The starting design was a 67-residue minibinder modelled against a DUF1028 domain-containing protein from Enterobacteriaceae. Its first helix lay across the target's sheet, while its third strand paired with that sheet through backbone hydrogen bonds. The structures here were computed, and every change in binding is a prediction rather than a measurement.

Target sequence: MTFSIVARCTTTGAIGAATATAGPAVGALVLHGASLAGAIATQAMTNPVAGLKATQWLQQGINARACLQMMLDEDEGRDLRQWIVIDSQGQSVDWTGGCCLPWCGSLSEENLAIAGNMLAGEQVIQAALLQIVGGDKLIIPFC

Starting design: DEEEEEYRRFSKIFKALEFALFADNGAEVTSPSRSREEKDGRIREYAQYEVDDGGIFVVNMILLFAN

The predicted pose of the binder on its target:
């Protein structure tokens, strides 16, 4: 089980990312990012090299959607990966490969993305979303 | 200070992660053991949660300041 969140504060532009993993601690390989650039979670079959490259692309001003597409284009193992990416403008994108273990899925909204694999069910993602937005459909800045 | 204020603003992410752990396990999670490191315009936090059946979850967080 891996569950990750990336989020951007609309007031300050600060970016936060968090990941929870069951059992042995491999979560340090999941999170990547840089101030004023963005953040990435790479999980399921994690790809830390892709995380490092995407951080550099975000620092060069490449947006989250383009970074994700470039990661997917280079990665022959992409069907085993799960990714979320958020950039400095709050664009967020996600990828869940077809070989990821169930329950797996993701949600991307302006300033927020959430993803998980080997979850108990979809309700885990919805529970996290409810805590962040407080029942409002729009993403409320965590500021 | 500004860094502590930004950390407080990320508390929603912590709460969401704790709630997701509860939803995934169907059980209450304990208060975590935590460590926090502040360096180079970022905060890193590591936490370990225990669940009722003796399983553990490891949490990593980064906070990337805007300035």
């Amino acid at each position: 089980m891996t569950f990750s969140i990336v989020a951007r504060c609309t007031t300050t532009g600060a970016i936060g990312a968090a990941t929870a993993t069951a059992g042995p601690a491999v979560g340090a390989l999941v999170l990547h990012g840089a101030s004023l650039a963005g953040a990435i979670a790479t999980q399921a079959m994690t790809n830390p090299v892709a995380g490092l490259k995407a951080t550099q692309w975000l620092q060069q001003g490449i947006n989250a959607r383009a970074c994700l597409q470039m990661m997917l284009d280079e990665d022959e193992g992409r069907d085993l990966r799960q990714w979320i990416v958020i950039d400095s403008q709050g664009q967020s994108v996600d990828w869940t490969g077809g070989c990821c273990l169930p329950w797996c899925g993701s949600l991307s909204e302006e300033n927020l993305a959430i993803a998980g694999n080997m979850l108990a069910g979809e309700q885990v993602i919805q529970a996290a979303l409810l805590q962040i937005v407080g029942g409002d459909k729009l993403i409320i800045p965590f500021c | 200070d500004e860094e502590e204020e930004e950390y407080r603003r990320f508390s929603k992410i912590f709460k969401a992660l704790e709630f997701a752990l509860f939803a995934d396990n169907g059980a209450e999670v304990t208060s975590p053991s935590r460590s926090r490191e502040e360096k180079d315009g970022r905060i890193r936090e590591y936490a370990q949660y225990e669940v009722d059946d003796g399983g553990i979850f490891v949490v990593n967080m980064i906070l990337l300041f805007a300035n």

Each variant was made from, and compared with, the best design so far, called the working design. Residues belong to the binder unless marked as the target's.

The first variant combined V59H and F65D. On the third strand, V59 rested against target A20, and just beyond it F65 made a backbone hydrogen bond to target S35. Predicted affinity fell sharply. No reliable binding pose emerged, so neither mutation can be singled out, though both replaced hydrophobic side chains with polar ones.

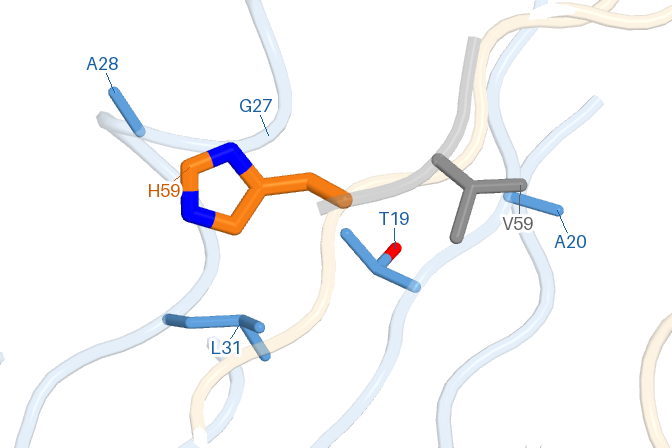
V59H near target T19, A20 and L31, with the old side chain gray, the new one orange and target residues blue. Dashes in these pictures mark polar contacts in a single prediction; some don't hold up in repeat predictions, and the text doesn't count them.

Next came I13L, L63V and A66P. Helix residue I13 touched target I5 and G16, strand residue L63 grazed target A14 to G16, and loop residue A66 met target G13. This variant outperformed in silico and became the working design. L13 now contacted target G16 and A17, V63 remained peripheral, and P66 reached target A14. Subtle repacking may have helped, since F10 also gained target A7.

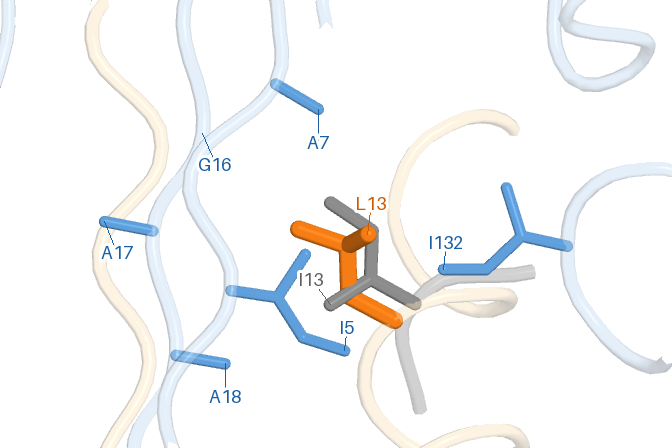
I13L among target I5, G16, A17 and A18.

M61V altered a third-strand residue lying against target A18. It was predicted to destabilize the complex greatly. Valine still touched that alanine, so the contacts do not explain the loss; perhaps the longer methionine filled the space better.

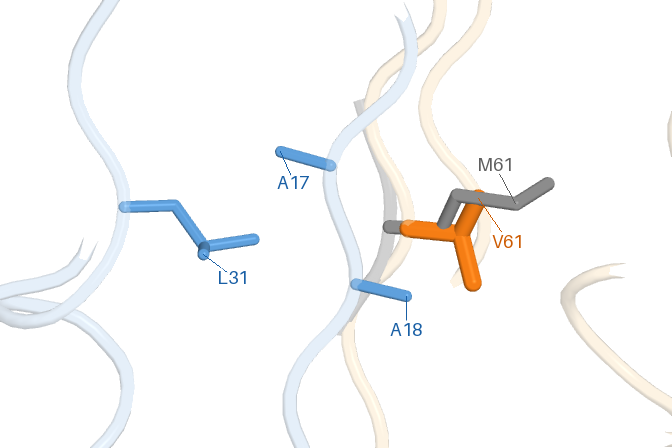
M61V beside target A17, A18 and L31.

R9K, N60G, L64M and P66R were tried together. Helix residue R9 skimmed target C9, T12 and F142, and P66 touched target A14. N60 and L64 made backbone bonds to target T19 and I15, with L64 also covering target G33 to S35. Predicted affinity decreased. Both bonds vanished, while V59 and M61 took up bonds to target T21 and T19, suggesting that the strand had slipped out of register.

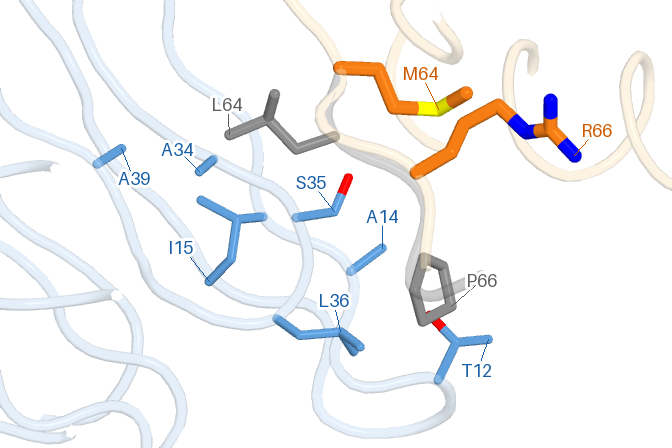
L64M and P66R near target A14, I15, S35 and L36.

K15D and G41R changed a helix residue that brushed target Q131 and a loop residue that brushed target S35. The pair was far inferior by the score. D15 settled against target Q131, R41 found no lasting partner, and E6 lost target T12 and A14. Replacing a flexible glycine may have strained the loop.

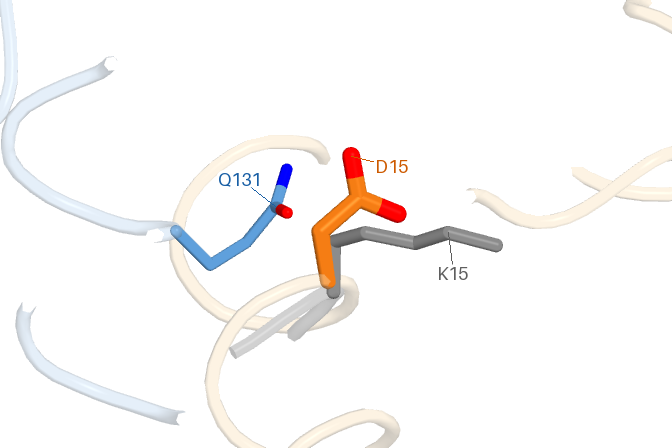
K15D beside target Q131.

Another variant made R9V, F10I, K12L and F19T in the first helix. R9 was peripheral, but F10 nestled among target A7, C9, A14 to G16 and F142. K12 hydrogen-bonded to the backbone of target P141, and F19 touched target Q131. Predicted affinity fell. V9 and L12 contacted target F142 and T19 met target A127, but the K12 bond disappeared and I10 held no steady contact. Losing the aromatic ring was a plausible cost.

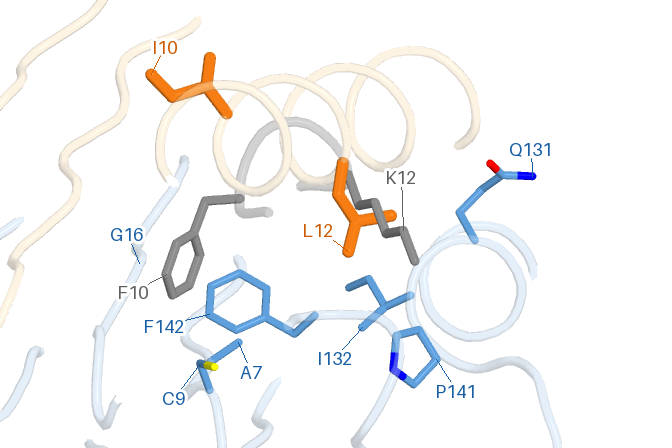
F10I and K12L near target A7, C9, P141 and F142.

F10H, K15R, D24F and P66D followed. F10 occupied its pocket, K15 grazed target Q131, and P66 touched target A14. At the helix's far end, D24 contacted target M1 and V124 and bonded to the backbone of target A120. The variant underperformed badly in silico. H10 bonded to the backbone of target G16 but covered less of the pocket, and F24 lost the aspartate's bond; either could have mattered. R15 disengaged, and D66 moved to target L36.

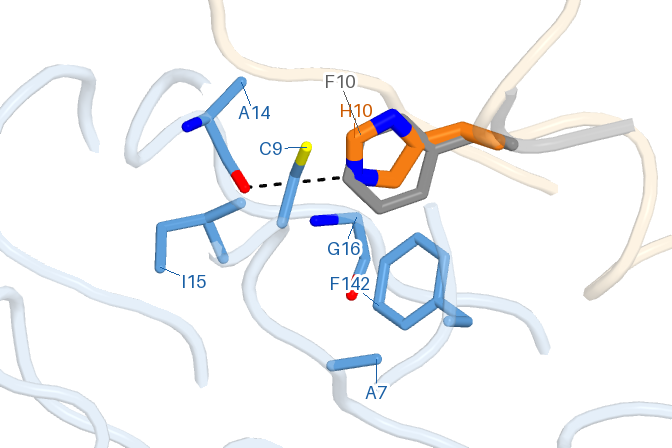
F10H among target A14, G16 and F142.

F19W and M61Q replaced residues touching target Q131 and A18, respectively. Predicted affinity decreased steeply, even though W19 gained a hydrogen bond to target Q131 and Q61 kept its contact. As with M61V, this may reflect a need for methionine's long, nonpolar chain.

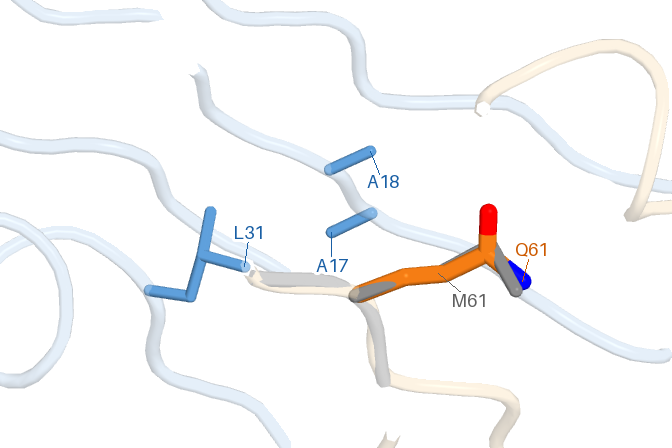
M61Q beside target A17, A18 and L31.

E6I was paired with V63T. Early in the helix, E6 hydrogen-bonded to target T12 and touched target A14, while V63 skimmed target I15 and G16. The pair was predicted to stabilize the complex and was carried forward. I6 kept only nonpolar contact with target T12, and T63 stayed marginal. Removing a charge from the pocket's rim may have outweighed the lost bond.

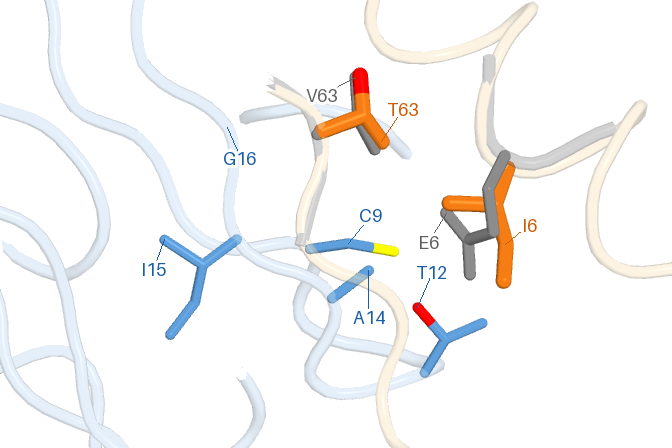
E6I and V63T near target T12, A14 and I15.

R9N changed an arginine loosely associated with target C9, T11, F142 and C143. Predicted affinity rose, and this became the working design. Asparagine sat more closely against target F142 and C143, suggesting that a compact side chain suited the end of the target chain.

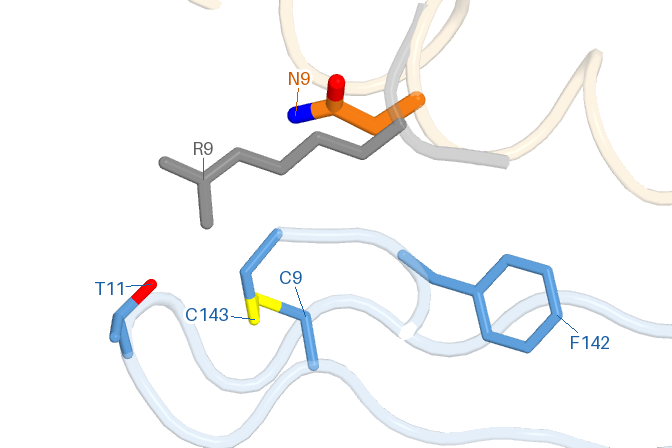
R9N near target C9, T11, F142 and C143.

A20L, A23H, V58A and I62F spanned helix and strand. A20 touched target F3, A23 target V124, V58 target A25, and I62 target A17 and L31. The variant was inferior by the score. L20 added target V124 and A128, and F62 added target H32 and A39, while H23 and the A58 side chain lost their partners. The bulkier residues may have crowded a close fit.

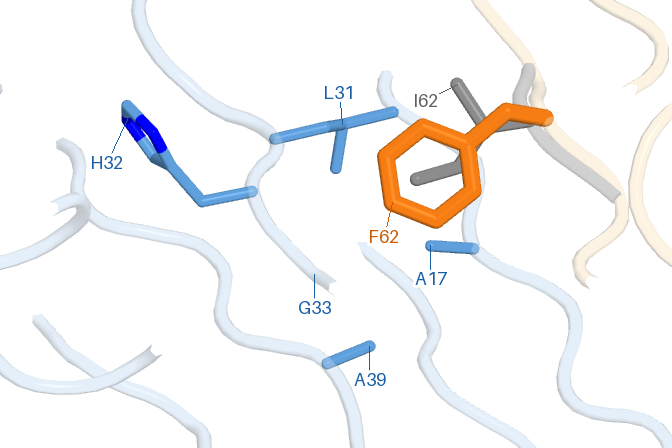
I62F among target A17, L31, H32 and A39.

F10Y and L13N changed neighbouring helix residues, F10 in its pocket and L13 against target I5, G16 to A18 and F142. They were predicted to destabilize the complex severely. Y10 lost steady contact, and N13 left the sheet to bond with the backbone of target F142. This largely nonpolar surface probably accommodated polar groups poorly.

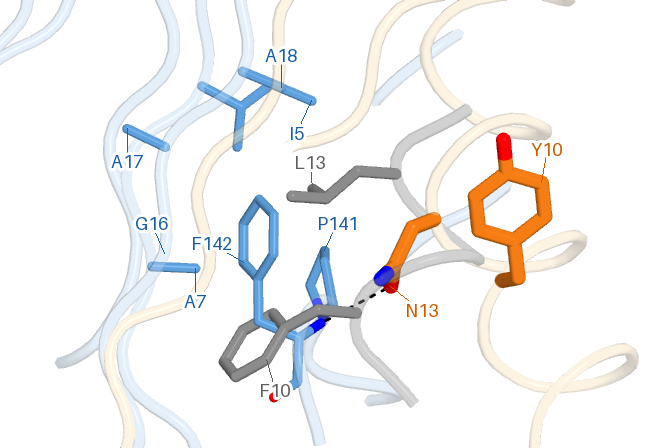
L13N and F10Y near target I5, A7, G16 and F142.

N9D, A16N, L64W and P66G came next. N9 touched target F142 and C143, A16 target Q131 and I132, L64 target I15, G33 and A34, and P66 target T12 and A14. Predicted affinity fell a long way. N16 kept its partners and W64 spread widely, but D9 and G66 made only glancing contact, and L13 lost target G16 to A18. Added bulk may have lifted the helix from the sheet.

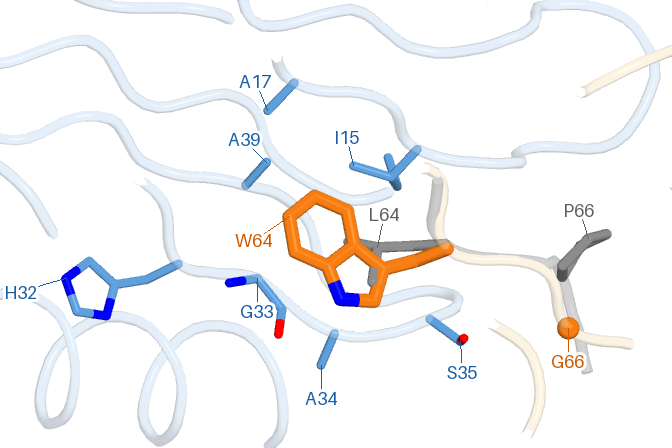
L64W and P66G near target I15, H32, A34 and S35.

N60K was tested alone, at a strand residue that bonded to the backbone of target T19 and touched target G27. It underperformed in silico. Lysine kept both interactions and added target A28, so the contacts offer no clear explanation.

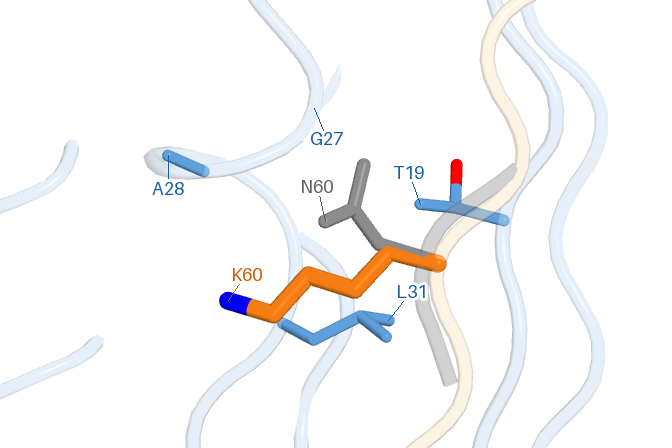
N60K near target T19, G27 and A28.

K15D returned with P32V. K15 now lay against target Q131, whereas loop residue P32 had no stable partner. Predicted affinity was essentially unchanged, and the working design stayed. Neither new residue held a contact. This hinted that G41R had caused the earlier pair's loss, although the background had changed.

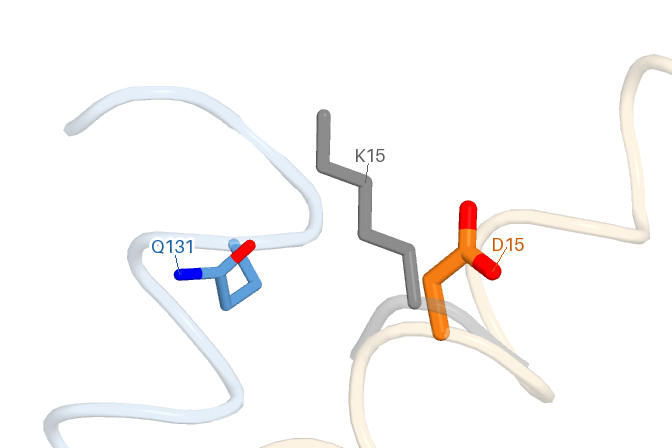
K15D beside target Q131.

Y7R, F19T, N60K and T63V were then combined. Helix residue Y7 had no regular contact, F19 touched target Q131, N60 met target T19 and G27, and T63 grazed target I15. Predicted affinity increased, and all four were kept. T19 touched both target A127 and Q131, K60 retained the asparagine's contacts, and R7 and V63 contributed little directly. Since N60K alone had lost ground, its effect probably depended on its companions or was outweighed by them.

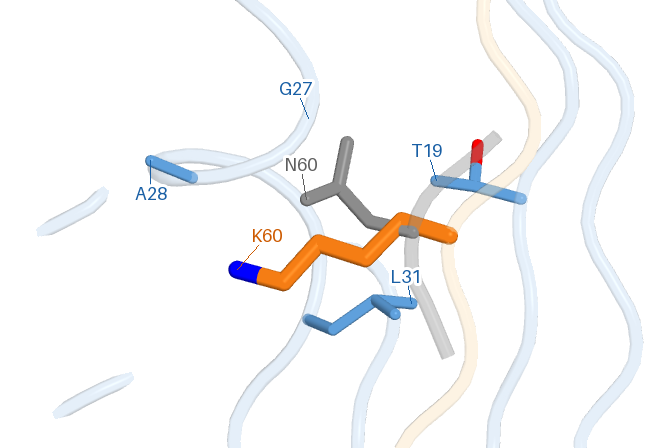
N60K near target T19, G27 and L31.

E28P and V58A changed a loop residue without target contacts and a strand residue that bonded to the backbone of target T21 and touched target P24. The pair was superior by the score and was retained. A58 preserved both interactions, P28 stayed clear, and Q48 newly reached target P24. Alanine may have made room, or proline may have stiffened the loop.

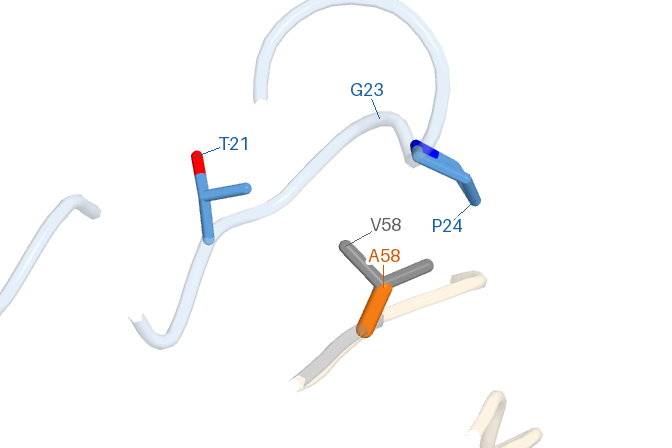
V58A near target T21, G23 and P24.

That variant was the best overall, far outperforming the starting design in silico with a confidently predicted interface. It carried E6I, Y7R, R9N, I13L, F19T, E28P, V58A, N60K, L63V and A66P.

Final design: DEEEEIRRNFSKLFKALETALFADNGAPVTSPSRSREEKDGRIREYAQYEVDDGGIFAVKMIVLFPN

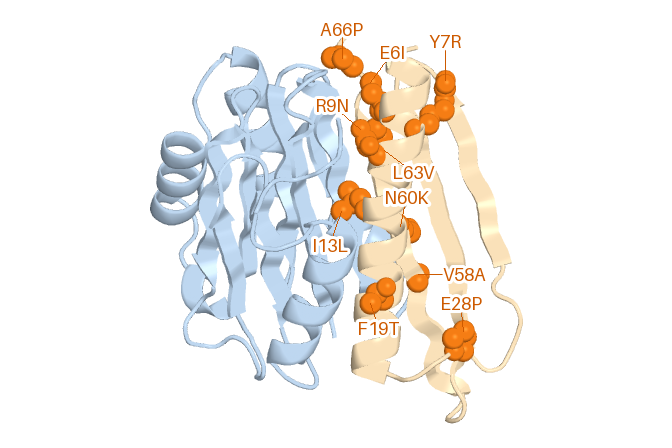
The whole final complex, with the target pale blue, the binder pale orange and side chains that differ from the start as orange spheres.

For this target, the predictions favor a strand held in register, with binder positions 56, 58, 60, 62 and 64 bonding to the backbone from target G23 to I15. Alongside it, they favor hydrophobic F10, L13 and L17 over the target's alanine- and glycine-rich sheet. Single mutations gave the clearest preferences: methionine over valine at 61, and asparagine over arginine at 9. The best design also kept small residues at 16, 20 and 23, and D24 bonded to target A120, though these were only changed in groups.

The predictions argue against polar replacements at 10, 13, 59 and 61, glycine in the paired strand, and large aromatics at 62 or 64, again on evidence from combined mutations. Extra contacts often accompanied lower predicted affinity, so the computed preference is for a close, mostly nonpolar fit that leaves the strand pairing intact.